Side-chain swaps in a minibinder against myomesin-3

The target is a fibronectin type-III domain of human myomesin-3. Its site spans several strands and their adjoining loops, with a hydrophobic patch bordered by polar and charged residues.

Target sequence: SPLNVRCLDVNRDCLILTWAPPSDTRGNPITAYTIERCQGESGEWIACHEAPGGTCRCPIQGLVEGQSYRFRVRAISRVGSSVPSKASELVVMGD

The starting minibinder, 83 residues long: SKPRVVRDLVREFVAELDKVYGEYFRKYPIMKEYAEWYTRRILYKQDKRMSERELREFARRNRGEILAQLKRDLDAFLAELEQ

Computed backbone of the complex, before any changes:
């Protein structure tokens, strides 16, 4: 699974999500990443974005000012989807 | 409304960037999303008390500087994508 998921450059309704690629792909190149978010501490994870396999960051838009979120990332390869990463720290949207 | 003004300005700046990066926006849709994000970041740094007219004037007055900054950010991201 991807490592070190972090939220950067947080403002009122968008942020940049970053992560590191998995330490071991087992010979299966990563074709994409799926980003999931959780609003507050609801425990309900929703797929919200996809990034190409060649990058380890993704802009996330359309978030609600004042609301908090956590993010996690799955790596996608020819053989399927990885288990999700460790979740990011909780982020509260605001300038 | 100001949320509409921000949306319109983002669309305008991204359209200008499309003249330079259009091929890349089609090849890497995420790059266009970055262009939108970077533009919002610049606009959101403004005083929340700016009127709609003041925000449009800021964008007009600083158009060249804003585009130059956006191009630098996009060039850096493109280099990362093509690593």
């Amino acid at each position: 699974s991807p490592l070190n998921v972090r939220c950067l450059d947080v403002n009122r309704d968008c942020l940049i999500l970053t992560w590191a690629p998995p330490s071991d792909t087992r010979g299966n190149p990563i074709t994409a990443y799926t980003i999931e978010r959780c609003q507050g501490e609801s425990g309900e994870w929703i797929a919200c974005h996809e990034a190409p396999g060649g990058t380890c960051r993704c802009p996330i838009q359309g978030l609600v000012e004042g609301q908090s979120y956590r993010f996690r990332v799955r790596a996608i390869s020819r053989v399927g989807s990885s288990v999700p990463s460790k979740a990011s720290e909780l982020v509260v949207m605001g300038d | 409304s100001k949320p509409r003004v921000v949306r319109d300005l983002v669309r305008e700046f991204v359209a200008e960037l499309d003249k330079v990066y259009g091929e890349y926006f089609r090849k890497y849709p995420i790059m266009k999303e970055y262009a939108e994000w970077y533009t919002r970041r610049i606009l959101y740094k403004q005083d929340k008390r700016m009127s709609e007219r003041e925000l449009r004037e800021f964008a007009r007055r600083n158009r060249g500087e804003i585009l130059a900054q956006l191009k630098r950010d996009l060039d850096a991201f493109l280099a990362e994508l093509e690593q």

Nothing here is measured; all structures and binding effects are computational predictions.

The patch includes target residues C14, L15, I16, A51, P52, C58 and P59, and its border includes D9, N11, R12, D13, H49, R57 and Q61. The binder meets this surface mainly through helix 2, with further contacts from helix 3. Each step makes one swap in the running best, initially the starting design, and is judged against it.

We begin in helix 2 with R40Y, which is predicted to bind worse. The arginine hydrogen-bonds to target Q61. The tyrosine variant cannot be placed reliably on the target, so its contacts offer no explanation. Arginine stays.

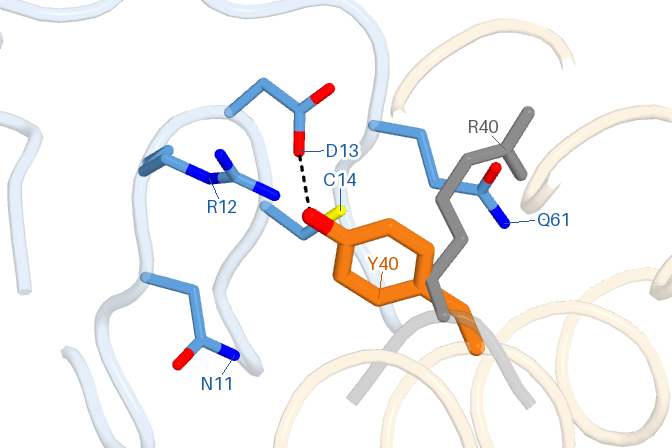
R40Y beside target N11, R12, D13, C14 and Q61, with the old side chain gray, the new one orange and target residues blue. In every panel, a dashed line is a polar contact in that particular model; the description keeps to bonds found in a majority of the models.

In helix 3, L81V is expected to hurt. Leucine rests against target P52 and T55. The shorter valine may fail to reach them, though this is a guess because the variant's placement is uncertain. The starting design remains the running best.

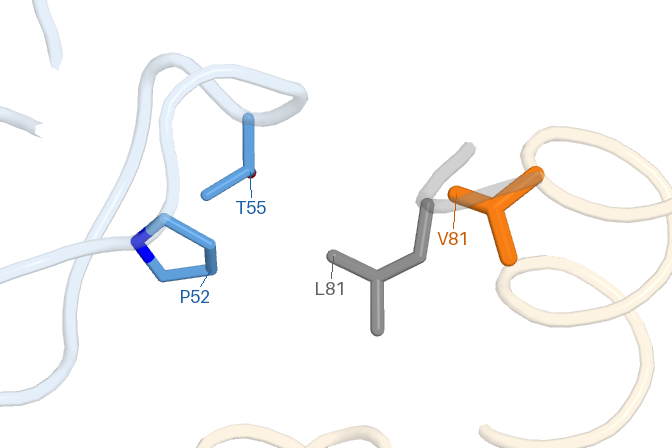
L81V, laid onto the earlier design's pose, with target P52 and T55.

Back in helix 2, Y34F is predicted to bind more tightly. Tyrosine lies against target I16, R57 and P59 and hydrogen-bonds to R57. Phenylalanine gives up that bond but keeps those neighbors and adds C58, while binder E33 loses its hydrogen bond to target H49. This largely nonpolar spot seems to prefer a ring without a hydroxyl. Y34F is carried forward.

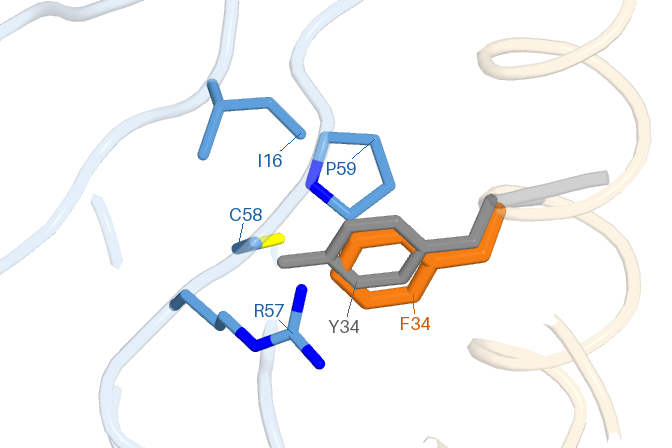
Y34F among target I16, R57, C58 and P59.

One helical turn along, W37F is expected to enhance affinity greatly. Both rings contact target D9, C14, L15, I16 and P59, so the list of partners does not explain the gain. Perhaps the smaller ring lets the helix settle more comfortably, which would fit the return of the hydrogen bond between binder E33 and target H49. The running best now carries Y34F and W37F.

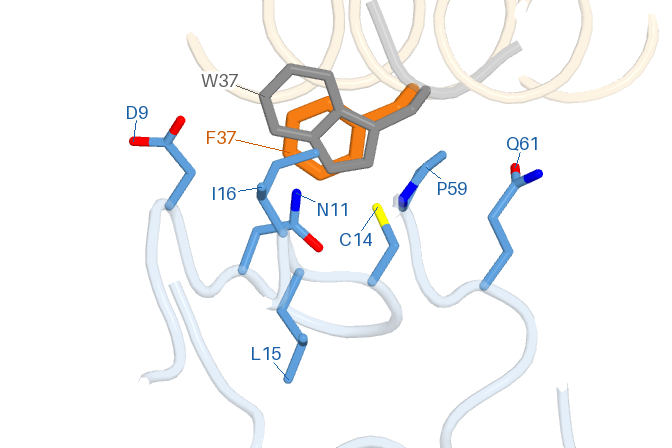
W37F with target D9, C14, L15, I16 and P59.

With R40I, predicted binding is essentially unchanged. In the running best, this arginine leans on target C14, whereas isoleucine only grazes N11, C14 and Q61. The positive charge appears dispensable, but replacing it brings no advantage, and R40 is retained.

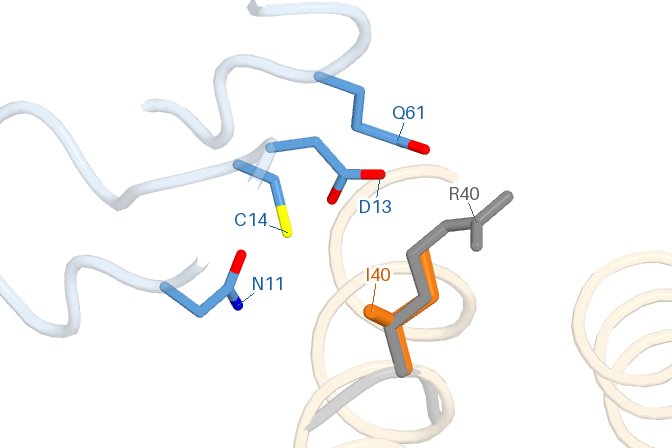
R40I near target N11, D13, C14 and Q61.

Next door, R41Y is predicted to bind more weakly. Arginine forms a salt bridge with target D9. Tyrosine still touches that aspartate but cannot complement its charge, which probably accounts for the loss. A hydrogen bond gained between binder R40 and target Q61 does not make up for it, and the swap is dropped.

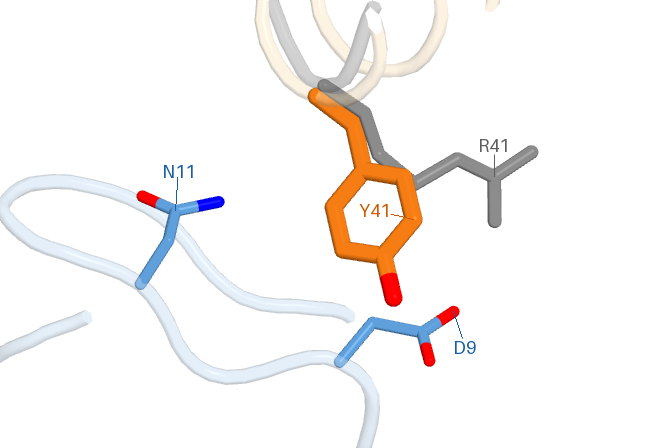
R41Y beside target D9 and N11.

The next step, F34V, reduces predicted binding. Phenylalanine spans target I16, R57, C58 and P59, while valine reaches only P59. Binder Y38 also loses its hydrogen bond to target R57. Being hydrophobic is apparently not enough here without the reach of a ring, so F34 stays.

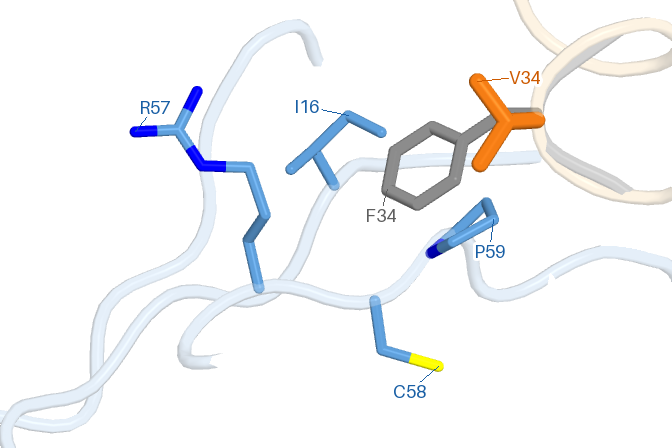
F34V with target I16, R57, C58 and P59.

In helix 3, F77V is predicted to bind better. Phenylalanine sits against target T55 in the running best; valine merely brushes R57, and binder F34 loses its contact with target C58. These contacts do not account for the improvement, although less bulk might ease the fit of the helices. F77V joins Y34F and W37F in the running best.

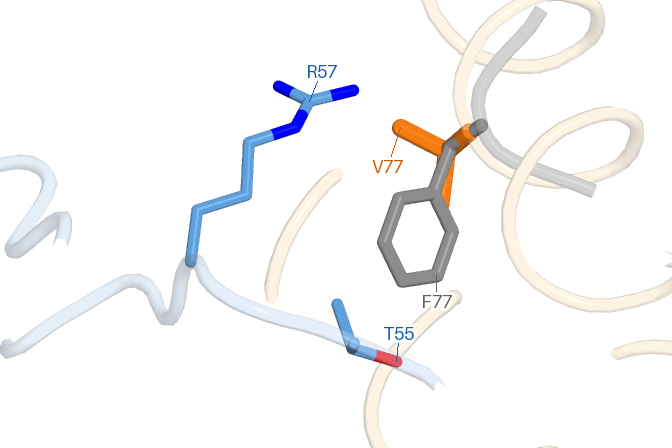
F77V near target T55 and R57.

At the adjacent position, A76W makes little difference to predicted binding. Alanine has only a glancing contact with target R57, and tryptophan finds no lasting partner on the target. A large side chain presumably adds little unless it has a surface to cover. Alanine is kept.

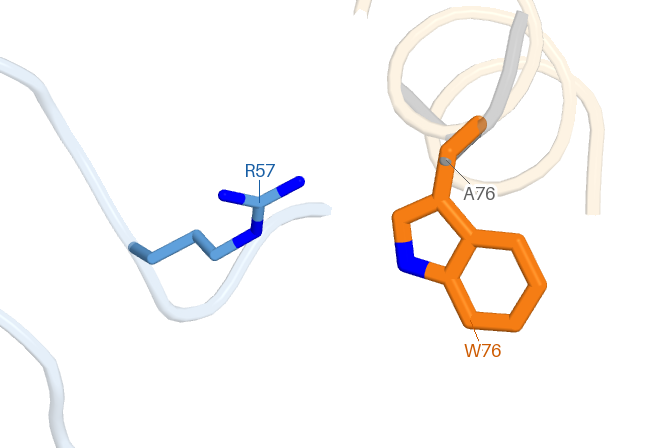
A76W and target R57.

Returning to helix 2, F37A is expected to reduce affinity. The ring's packing against target D9, C14, L15, I16 and P59 gives way to faint contacts with C14, I16, P59 and Q61. Binder F34, D47 and E80 pick up contacts with target C58, R12 and T55, respectively, but a methyl group probably leaves too much of the patch unfilled. The swap is discarded.

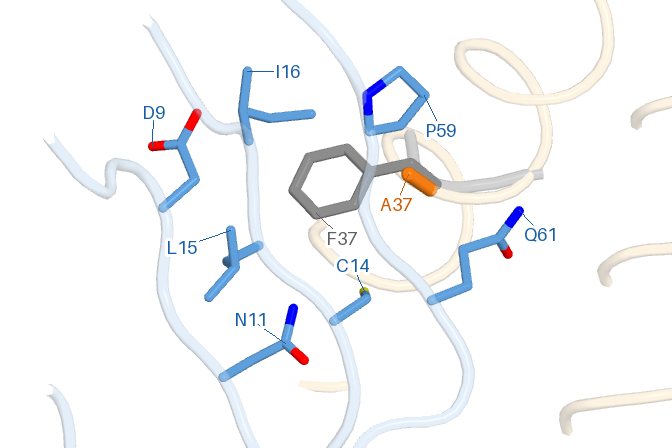
F37A among target D9, C14, L15, I16, P59 and Q61.

At the same position, F37R is predicted to bind far worse. No dependable model of this complex emerges, so the new contacts are unknown. A likely cause is that arginine brings a charge to the mostly nonpolar surface that phenylalanine covers, and burying a charge is costly. F37 remains.

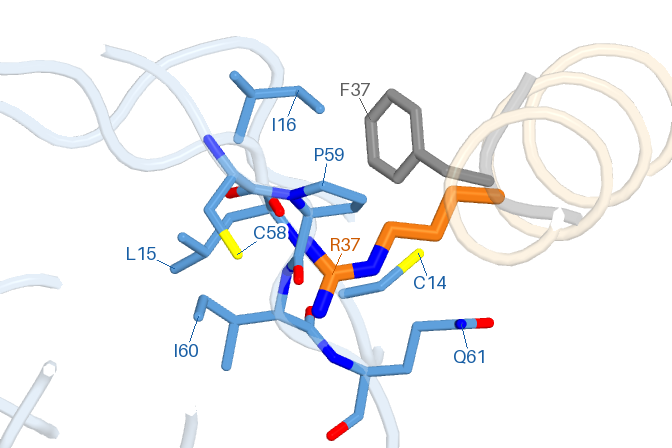
R40's neighbor on the helix, position 37, is shown with F37R laid onto the earlier design's pose beside target C14, L15, I16 and P59.

Predicted binding is sharply reduced by R40H. Arginine's contact with target C14 is replaced by marginal ones with N11, D13 and C14. Farther along helix 2, binder Y44 loses both its packing and its hydrogen bond with target D13, and binder D47 loses its salt bridge to target R12. Since isoleucine is tolerated at position 40 while tyrosine and histidine are not, the trouble may be a rigid ring more than a missing charge. Arginine stays.

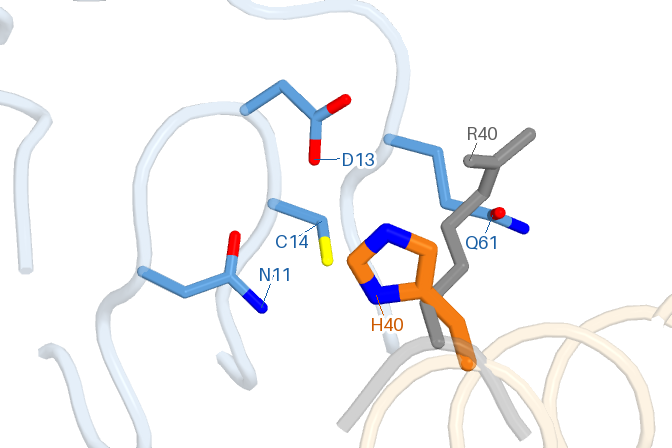
R40H beside target N11, D13, C14 and Q61.

Y44H, also in helix 2, is expected to hurt badly. Tyrosine lies along the target loop of N11, R12 and D13 and hydrogen-bonds to D13. Histidine keeps only the contact with R12, and a new salt bridge from binder R40 to target D13 does not compensate. The loop seems to need the longer side chain, its hydroxyl or both, and Y44 is retained.

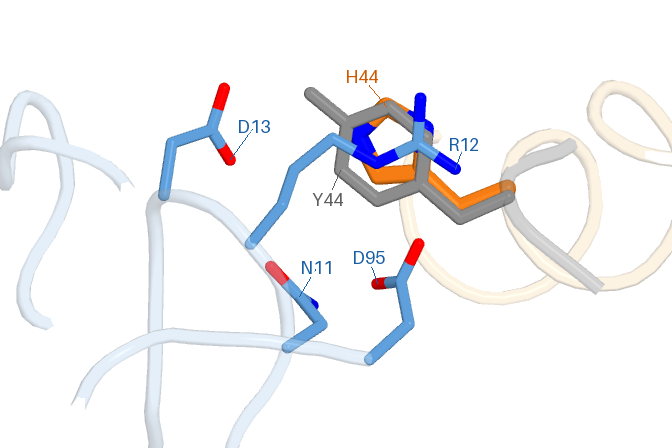
Y44H with target N11, R12, D13 and D95.

In helix 3, A76E leaves predicted binding about where it is. Glutamate could in principle pair with target R57, but like alanine it only skims that residue. Elsewhere, binder K48 loses contact with target D95. Placing opposite charges near each other does not guarantee a salt bridge, and the running best stands.

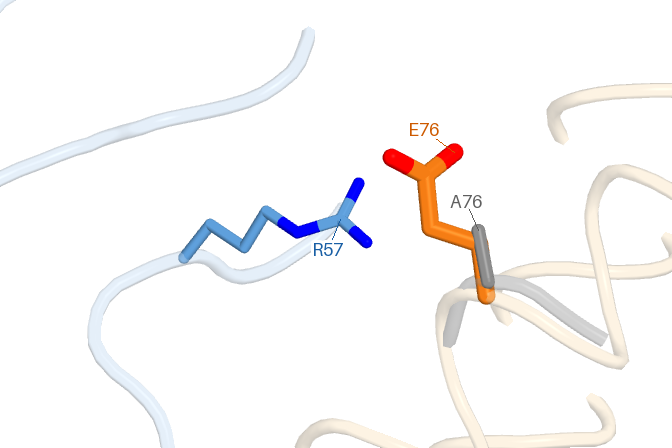
A76E near target R57.

K48H, in a binder loop, is expected neither to help nor to hurt. Lysine touches target D95, whereas histidine makes no persistent contact with the target, and binder E80 gains packing against target R57. The contact with D95 is probably worth little, as the previous step also suggests. Lysine is kept.

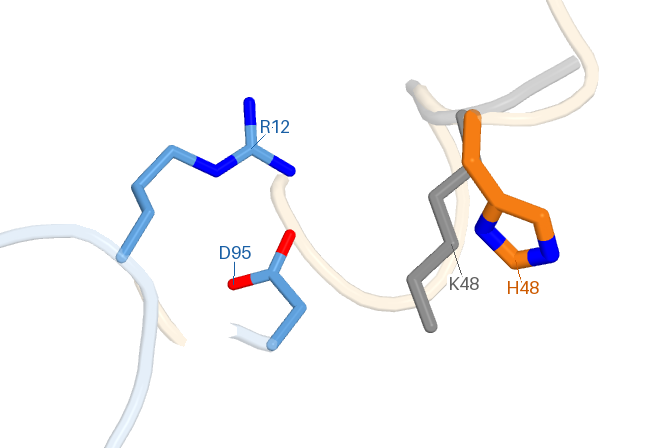
K48H with target R12 and D95.

In helix 2, I30F is predicted to bind more weakly. Isoleucine nestles against target A51, P52, C58 and P59. Phenylalanine keeps these partners and adds H49 and T55, so lost contacts cannot be the explanation. The ring may simply fit this spot less well than a compact, branched side chain. I30 stays.

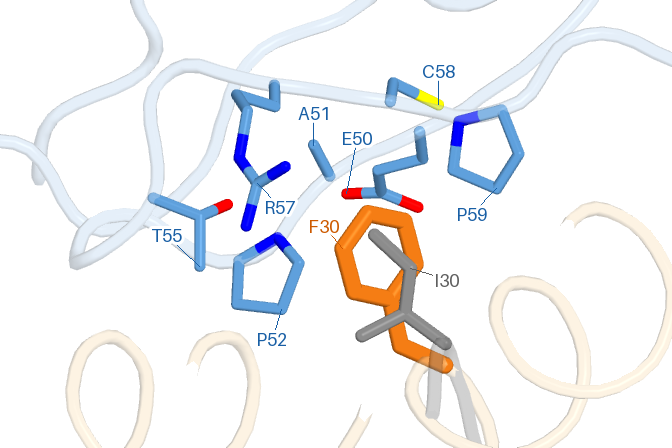
I30F among target A51, P52, T55, C58 and P59.

The best design overall carries Y34F, W37F and F77V. It is predicted to bind far better than the start, and its interface is modelled with confidence.

Its sequence: SKPRVVRDLVREFVAELDKVYGEYFRKYPIMKEFAEFYTRRILYKQDKRMSERELREFARRNRGEILAQLKRDLDAVLAELEQ

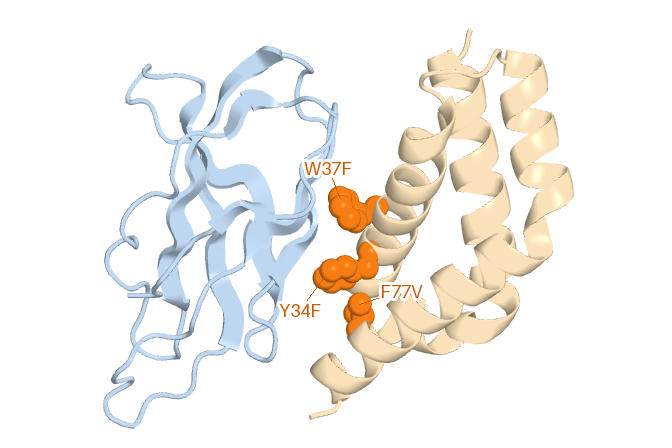
The final complex, with the target pale blue, the binder pale orange and the side chains that differ from the start as orange spheres.

For this target, the predictions favor a helix that covers the hydrophobic patch with nonpolar side chains of well-matched size: isoleucine at binder position 30 and phenylalanine at 34 and 37. Position 37 is especially selective, since tryptophan, alanine and arginine all fare worse than phenylalanine. Around the patch, they favor binder Y44 against the target's N11 to D13 loop, binder R41 paired with target D9, and a side chain without a ring, arginine or isoleucine, at 40. The final model also pairs binder E33, E36, Y38, D47 and E80 with target H49, Q61, R57, R12 and R57, respectively, though no swap tests these directly.

On helix 3, the predictions prefer valine to phenylalanine at 77 and leucine to valine at 81, while the swaps at 76 and at loop position 48 matter little. What they disfavor is shrinking 34 to valine or 37 to alanine, putting a positive charge at 37, introducing rings at 30 or 40, and giving up the polar pairings of 41 and 44. Throughout, how well a side chain fits appears to matter more than how many target residues it touches.